# Mutating a nanobody against gamma-glutamylcyclotransferase

The target was gamma-glutamylcyclotransferase from Bacteroidota: MELACRNLFVYGSLRSGFNNPAYAYISKYFTLVGHAFVKGKLYQLPQFPAGVPCDDNHLISGELYTIKVPAECSWAFAQLDDYEGVQAEEGEVPLYKRVLTTVQIEGKEEQAWIYWYNGSVENGVFIEGGDLLAYLTQNGQL

The starting nanobody, numbered sequentially along its chain, was: QVQLQESGGGLVQAGGSLRLSCAASGSNFSKALMGWYRQAPGKQREFVAISFADVIDYAGSVKGRFTISRDNAKNTVYLQMNSLEPEDTAVYYCNVQYRRIQYWGQGTQVTVSA

Folding the sequences together gives this model.
């Protein structure tokens, strides 16, 4: 079954600029469209960043990508789903959910898939500016 | 309980070869991101190689000399290290990422003598 959308919004360590080796996967299947924003709140959990949707004015800063080869779209997202823990083990809640959302880019709106964290952010550190790269750079963690 | 066990480290002369293995247990990691990192004394841990789906990539300093491979049936990732140089001396760590959780092995020492 083809996906409804070929765009991906990345706000975590899989975006460019982190020197994350896993970015090789993103760069193989996707083309960077540009810097973008989604409505949501970003937290740093002990093991990974967590974006969650919000009803207020908070924004998460990230990157918009589009699939390079349309025929590979379902395969590319299936691998990301496994990486993000979208498919839960029997009796478990998924770690992340892949959801279609509106992305703001260069004054325009685009639809894109995002991986929202599906757990508690109670133990997380709120990232006020919504920009993981800036947060980690400022804290000497890059 | 996930566990990673590296093996294959040791002392080798410059120009020599070693093959590292990392056996994973506690889950099926056939769809996991698997990789190798290393840390030399007094330096930060650095990326060496990664295998995820059909993507393989290397640090520039080891490209052409090192080869990552995996055997999903054995839940094991390998690092073949050829043309070793003294600058490759480090503790080598296996890294597995599955469902956003990172797992690290205890490390195996590689020492390359001049």
């Amino acid at each position: 079954m083809e996906l409804a959308c070929r765009n991906l919004f990345v706000y975590g360590s899989l975006r460019s600029g982190f020197n994350n080796p896993a970015y090789a996967y993103i760069s193989k299947y996707f083309t960077l469209v540009g810097h973008a924003f989604v409505k949501g709140k970003l937290y740093q959990l002990p093991q990974f960043p967590a974006g969650v949707p919000c009803d207020d004015n908070h924004l998460i800063s990230g990157e918009l990508y589009t699939i390079k080869v349309p025929a590979e779209c379902s395969w590319a997202f299936a691998q990301l789903d496994d990486y993000e823990g979208v498919q839960a083990e029997e009796g478990e809640v998924p770690l992340y959910k892949r959801v279609l959302t509106t992305v703001q880019i260069e004054g325009k709106e685009e639809q894109a898939w995002i991986y929202w964290y599906n757990g508690s952010v109670e133990n997380g550190v709120f990232i006020e500016g919504g920009d993981l790269l800036a947060y980690l750079t400022q804290n000497g963690q890059l | 309980q996930v566990q990673l066990q590296e093996s294959g480290g040791g002392l080798v002369q410059a120009g020599g070869s070693l093959r590292l293995s990392c056996a994973a247990s506690g889950s099926n990691f056939s769809k996991a991101l698997m990789g190798w990192y290393r840390q030399a004394p007094g330096k930060q841990r650095e990326f060496v190689a990664i295998s995820f789906a059909d993507v393989i990539d290397y640090a520039g300093s080891v490209k052409g000399r090192f080869t990552i491979s995996r055997d999903n049936a054995k839940n094991t990732v390998y690092l073949q290290m050829n043309s070793l140089e003294p600058e490759d001396t480090a503790v080598y760590y296996c890294n597995v990422q599955y469902r956003r959780i990172q797992y690290w092995g205890q490390g195996t020492q590689v020492t390359v003598s001049a």

Every structure and binding outcome described here came from computation, not from measurement.

1. Once Phe52Val+Asp54Tyr+Tyr98Arg was introduced, the nanobody became a much weaker predicted binder. Phe52 had rested against target Tyr25, Gln79 and Tyr83, whereas valine found no stable partner. Tyr54 reached target Trp75 but gave up the aspartate's salt bridge to Lys28 and hydrogen bond to Tyr29. These CDR2 losses apparently outweighed new salt bridges from Arg98 to target Glu89 and Glu92, and the starting design remained the running best.

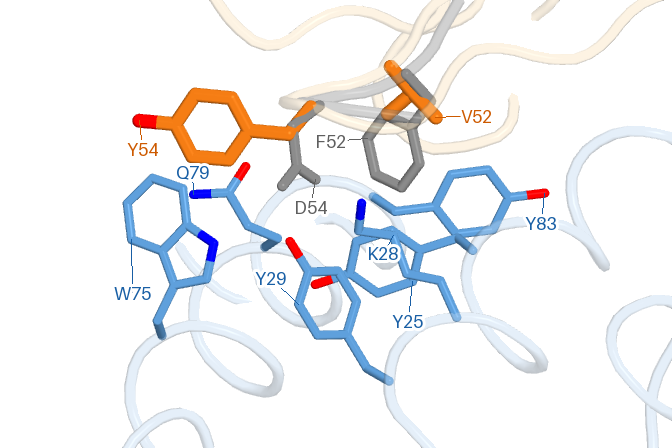
Asp54Tyr and Phe52Val near target Tyr25, Lys28, Tyr29 and Trp75, with old side chains gray, new ones orange and target residues blue. Throughout, dashed lines are the polar contacts of just the one model drawn; the text follows the consensus of the predictions, so the two can differ.

2. When Leu33Trp+Arg100Ile was introduced into the running best, predicted binding declined sharply. Trp33 in CDR1 added contact with target Tyr25, but the binder's Phe52 lost target Tyr83, perhaps through crowding. Ile100 in CDR3 kept the backbone hydrogen bond to target Tyr83 while forfeiting the salt bridge to Glu84.

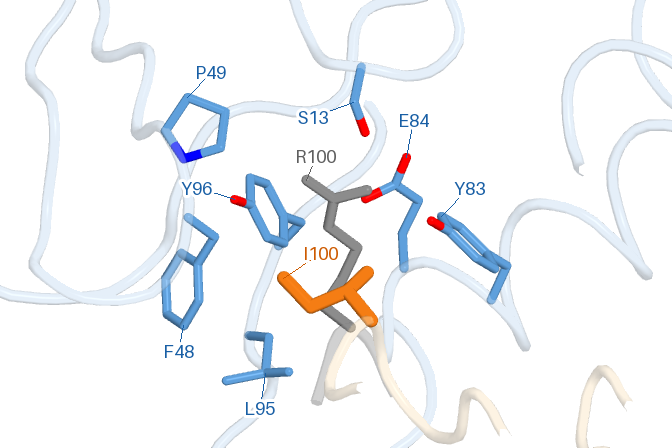
Arg100Ile among target Phe48, Tyr83, Glu84 and Tyr96.

3. When Gln97His+Arg99Tyr was introduced, modelled binding was weakened. His97 only grazed target Tyr83, to which the glutamine had hydrogen-bonded. Tyr99 lay against target Gly85 and Leu95, without the arginine's salt bridge to Glu92 or its bonds to the Tyr83 and Gln87 backbones. CDR3 seemed to have lost polar anchoring.

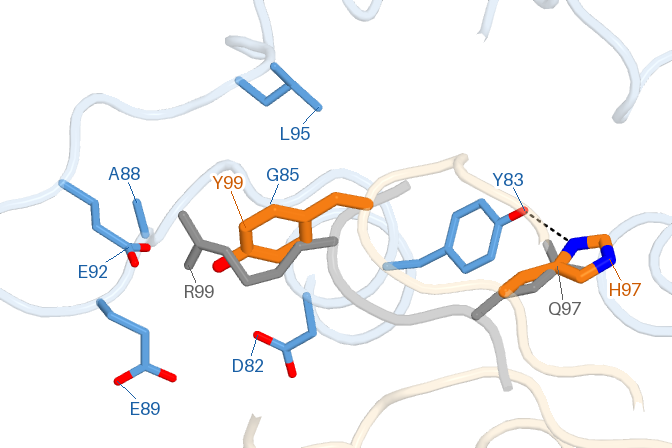
Arg99Tyr and Gln97His beside target Tyr83, Gly85, Glu92 and Leu95.

4. Leu33Val+Ile50Tyr+Asp54Leu greatly weakened predicted binding. Tyr50 gained hydrogen bonds to the target backbone at Pro21 and Tyr25, but neither it nor Val33 retained contact with Ala22. Leu54 exchanged target Lys28 and Tyr29 for Trp75, probably a poor substitute for a charge pair and hydrogen bonding.

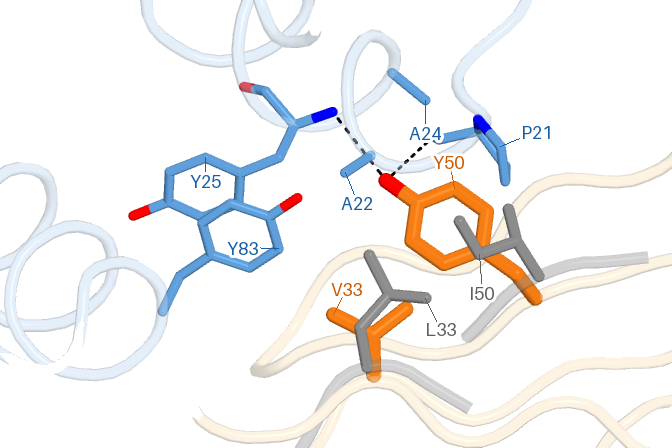
Ile50Tyr and Leu33Val near target Pro21, Ala22, Tyr25 and Tyr83.

5. Adding Lys31Arg+Asp54Gly+Arg99Thr was predicted to make binding far weaker. Arg31 preserved the salt bridge to target Asp82. Gly54, however, kept only a backbone hydrogen bond to target Lys28, and Thr99 only a contact with target Gly85. The missing charge pairs at 54 and 99 were the likelier cause.

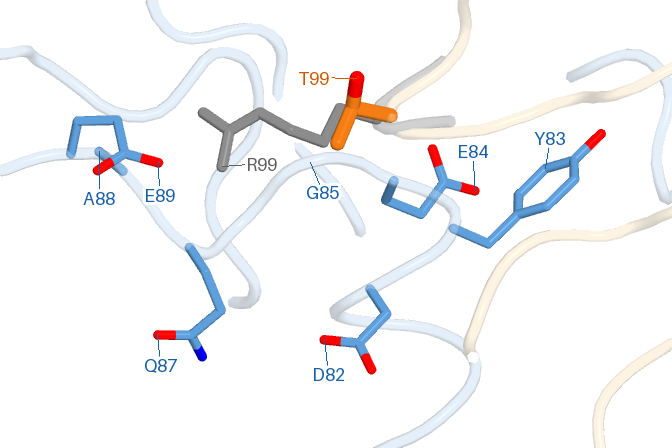
Arg99Thr alongside target Tyr83, Gly85 and Gln87.

6. The bottom line on Lys31Arg+Arg100Gly+Ile101Glu was poorer predicted binding. Arg31 again paired with target Asp82. Gly100 held the backbone bond to target Tyr83 but shed contacts with Glu84, Leu95 and Tyr96. Glu101 merely brushed target Leu95 and brought negative charge toward an acidic region. No single mutation could be assigned the loss.

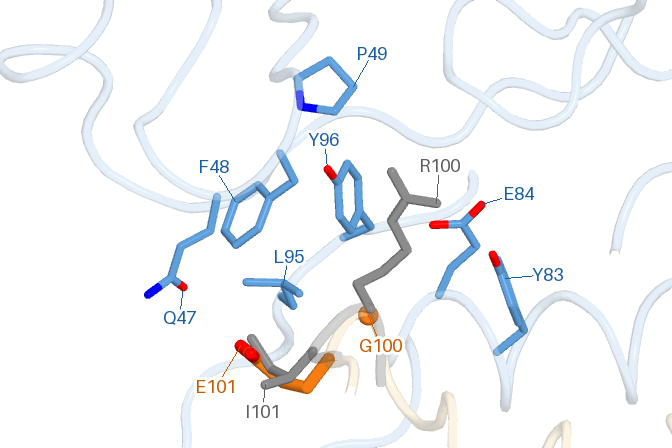
Arg100Gly and Ile101Glu near target Phe48, Tyr83, Glu84 and Leu95.

7. Once Val55Tyr+Arg100Phe was introduced, the nanobody became a far weaker binder in the prediction. Val55 had nestled against target Ala24, Tyr25 and Lys28, and Arg100 had paired with target Glu84. The variant could not be placed reliably on the target, so no new contacts explained the result.

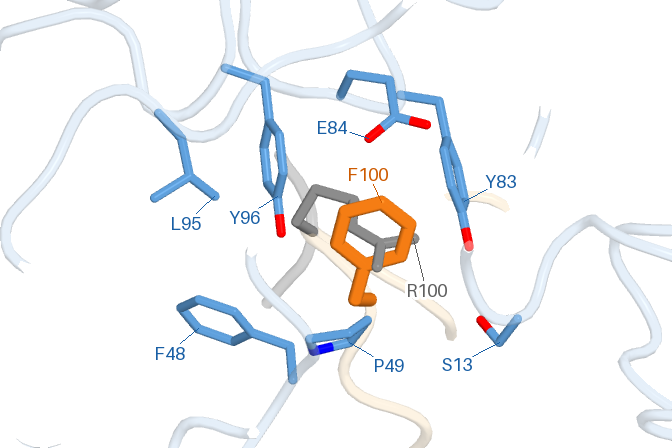
Arg100Phe with target Phe48, Tyr83, Glu84 and Tyr96.

8. When Ile50Leu+Arg99Lys+Arg100Thr went into the running best, computed binding declined steeply. Leu50 lost target Ala22, and Thr100 lost the salt bridge to target Glu84. Lys99 still paired with target Glu92 but no longer bonded to the Tyr83 and Gln87 backbones, hinting that arginine offered more there than charge.

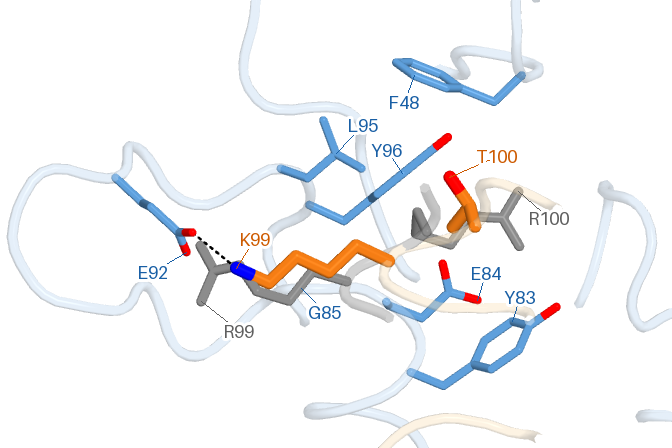
Arg99Lys and Arg100Thr near target Tyr83, Glu84 and Glu92.

9. When Asp54Val+Asp57Trp was introduced, predicted binding was greatly weakened. Trp57 touched target Ala24, just as the aspartate had, while the binder's Val55 lost that contact. Val54 could not reproduce the polar bonds to target Lys28 and Tyr29, again suggesting that this site preferred a carboxylate.

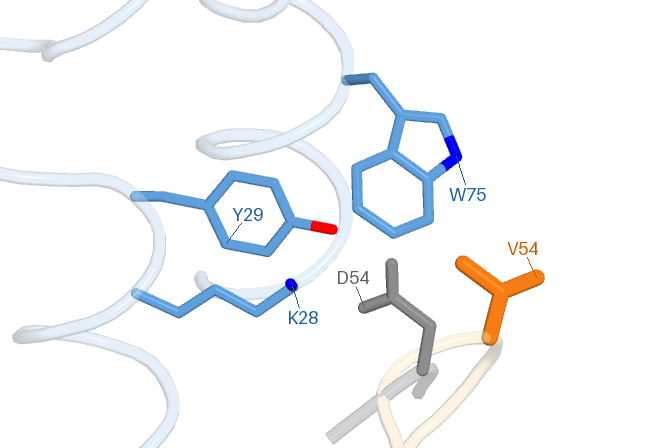
Asp54Val beside target Lys28, Tyr29 and Trp75.

10. Gln97His+Arg100Gly strengthened predicted binding, and the variant became the running best. His97 now leaned against target Tyr83 and hydrogen-bonded to its backbone, while Gly100 retained only its own backbone bond to that residue. Each mutation had appeared in a losing variant, His97 with Tyr99 and Gly100 with Arg31 and Glu101, so context evidently mattered. With Arg99 present, glycine's flexibility may have let the histidine settle.

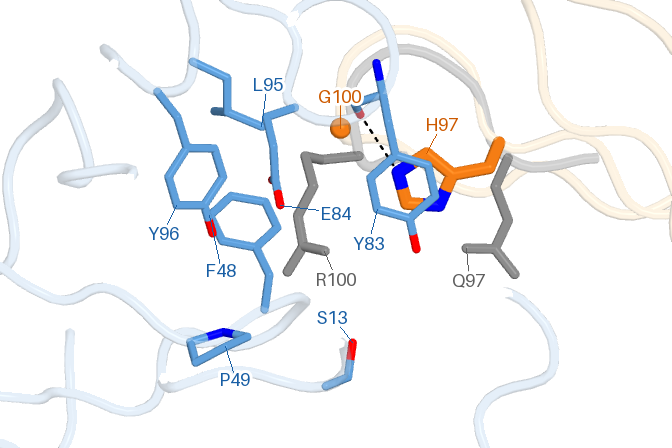
Arg100Gly and Gln97His near target Tyr83, Glu84, Leu95 and Tyr96.

11. Adding Asp57Tyr+Tyr98Leu+Ile101Arg was predicted to make binding tighter, and all three mutations joined the running best. Tyr57 extended beyond target Ala24 to Pro21, a natural partner for an aromatic ring. Arg101 firmed up a glancing contact with target Leu95, and its charge may have suited the acidic surroundings. Leu98 gave up a hydrogen bond to target Glu89, so it may simply have been tolerated.

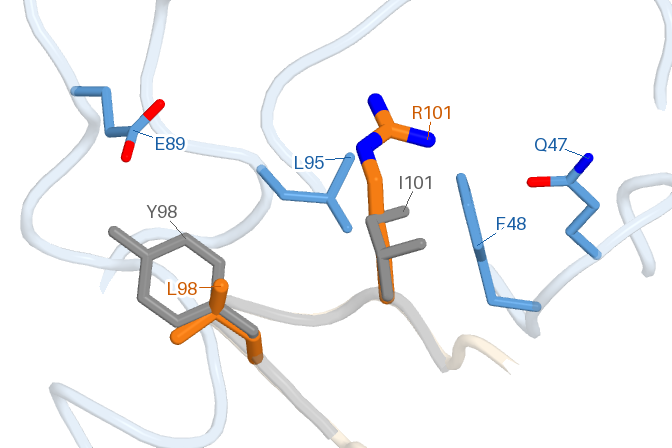
Ile101Arg and Tyr98Leu with target Gln47, Phe48, Glu89 and Leu95.

12. For Tyr57Ser+Gly100Arg, the bottom line was poorer computed binding. Ser57 lost target Pro21 and scarcely reached Ala24. Arg100 regained its salt bridge to target Glu84 and touched Leu95 and Tyr96, but the binder's Arg101 lost its hold on Leu95. The neighboring arginines may have competed for that surface.

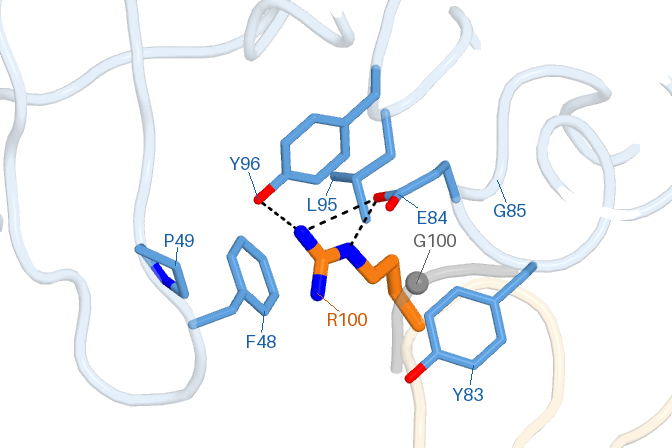
Gly100Arg among target Tyr83, Glu84, Leu95 and Tyr96.

13. Once Asp54Leu+His97Val+Arg99Tyr was introduced, the nanobody became a much weaker modelled binder. Leu54 again left target Lys28 and Tyr29 for Trp75, and Val97 touched target Tyr83 without hydrogen-bonding. Tyr99 spread along target Gln87 to Glu89 and gained a backbone bond to Asp82, but lost the salt bridge that Arg99 had by then formed with Glu89. Added surface contact apparently could not replace charge pairing.

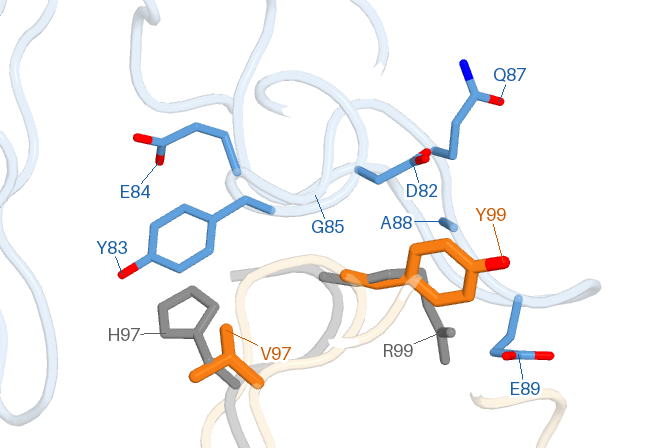
Arg99Tyr and His97Val near target Asp82, Tyr83, Gln87 and Glu89.

14. When Tyr57Asp+Arg101Glu was introduced into the running best, predicted binding declined. Asp57 lost target Pro21 and only skimmed Ala24, while Glu101 sat loosely near target Gln47, Phe48 and Leu95. The binder's Ser27 also lost a hydrogen bond to target Glu89. Since Leu98 stayed, this pointed to Tyr57, Arg101 or both as useful.

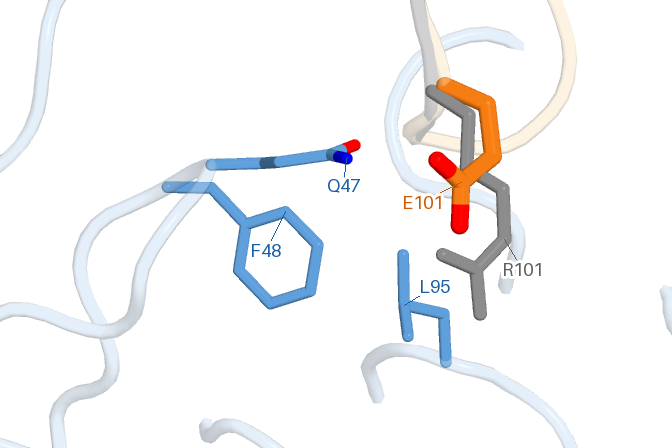
Arg101Glu beside target Gln47, Phe48 and Leu95.

15. When Ser27Gly+Phe52Val+Tyr57Ile was introduced, computed binding was severely weakened. Gly27 dropped the hydrogen bond to target Glu89, and Ile57 kept target Ala24 but not Pro21. As in the first variant, Val52 lost target Tyr25, Gln79 and Tyr83, probably because it was too short to fill the ring's place.

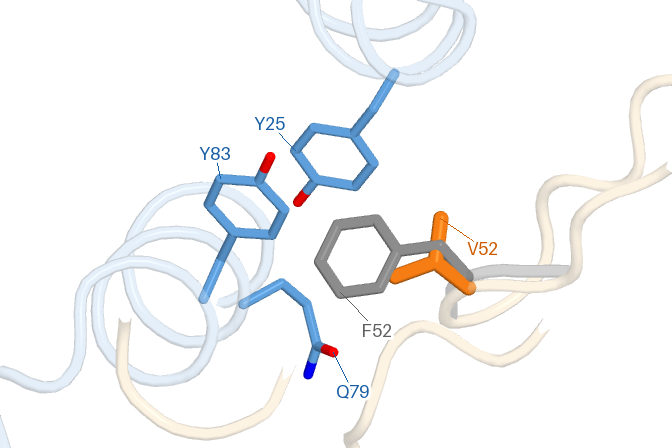
Phe52Val with target Tyr25, Gln79 and Tyr83.

16. Leu33Glu+Ile50Phe+Gly100Ala weakened predicted binding by a wide margin. Phe50 spread from target Pro21 onto Ala22 and Ala24, and Ala100 picked up target Glu84, Leu95 and Tyr96. However, the binder's Val55 lost target Lys28, and Glu33 hardly engaged target Ala22. A charge in that nonpolar spot may have been costly, though the contacts did not fully explain so large a drop.

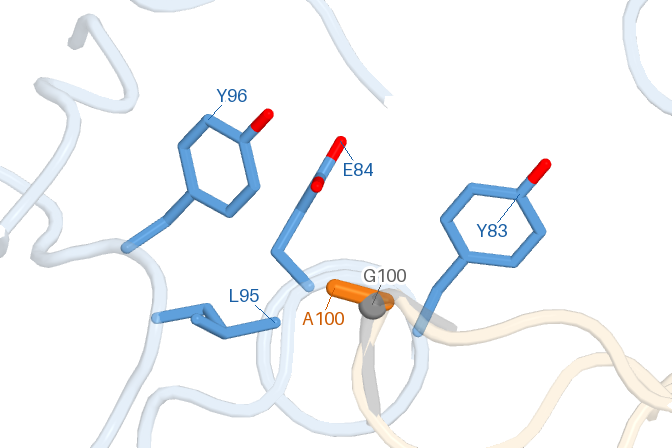
Gly100Ala near target Tyr83, Glu84, Leu95 and Tyr96.

The best predicted design overall was variant 11, carrying Asp57Tyr+Gln97His+Tyr98Leu+Arg100Gly+Ile101Arg relative to the start, and its interface was modelled with confidence: QVQLQESGGGLVQAGGSLRLSCAASGSNFSKALMGWYRQAPGKQREFVAISFADVIYYAGSVKGRFTISRDNAKNTVYLQMNSLEPEDTAVYYCNVHLRGRQYWGQGTQVTVSA

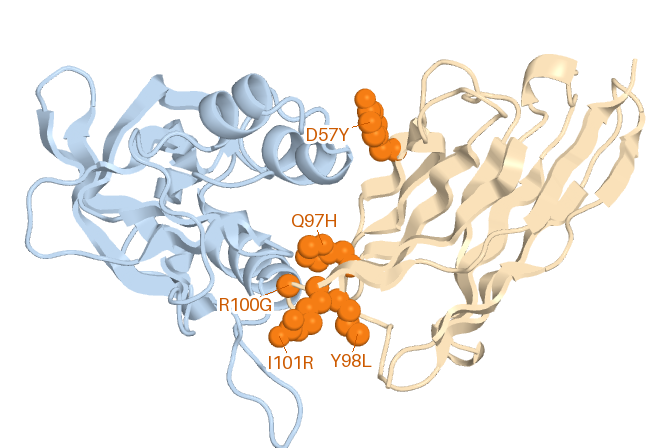
The whole final complex, with the target pale blue, the binder pale orange and side chains that differ from the start as orange spheres.

What did this target want from a binder? Along target Pro21 to Tyr29, the predictions favored a largely nonpolar face built from binder Leu33, Phe47, Ile50, Val55 and Tyr57. They also favored an aromatic Phe52 spanning target Tyr25, Gln79 and Tyr83, and an acidic Asp54 meeting target Lys28 and Tyr29.

Along the acidic stretch beginning at target Asp82, they favored positive charge and hydrogen bonding. Binder Lys31 lay against target Asp82, Arg99 and Ser27 engaged target Glu89, and Arg101 rested on target Leu95. His97 and Gly100, beneficial as a pair, bonded to the backbone of target Tyr83.

The predictions disfavored every variant that replaced binder Leu33, Ile50, Phe52, Asp54 or Arg99, or put glutamate at 101. Because mutations always came in groups, these single-position preferences remained inferences, but trading the charge pairs at 54 and 99 for hydrophobic contact never paid off.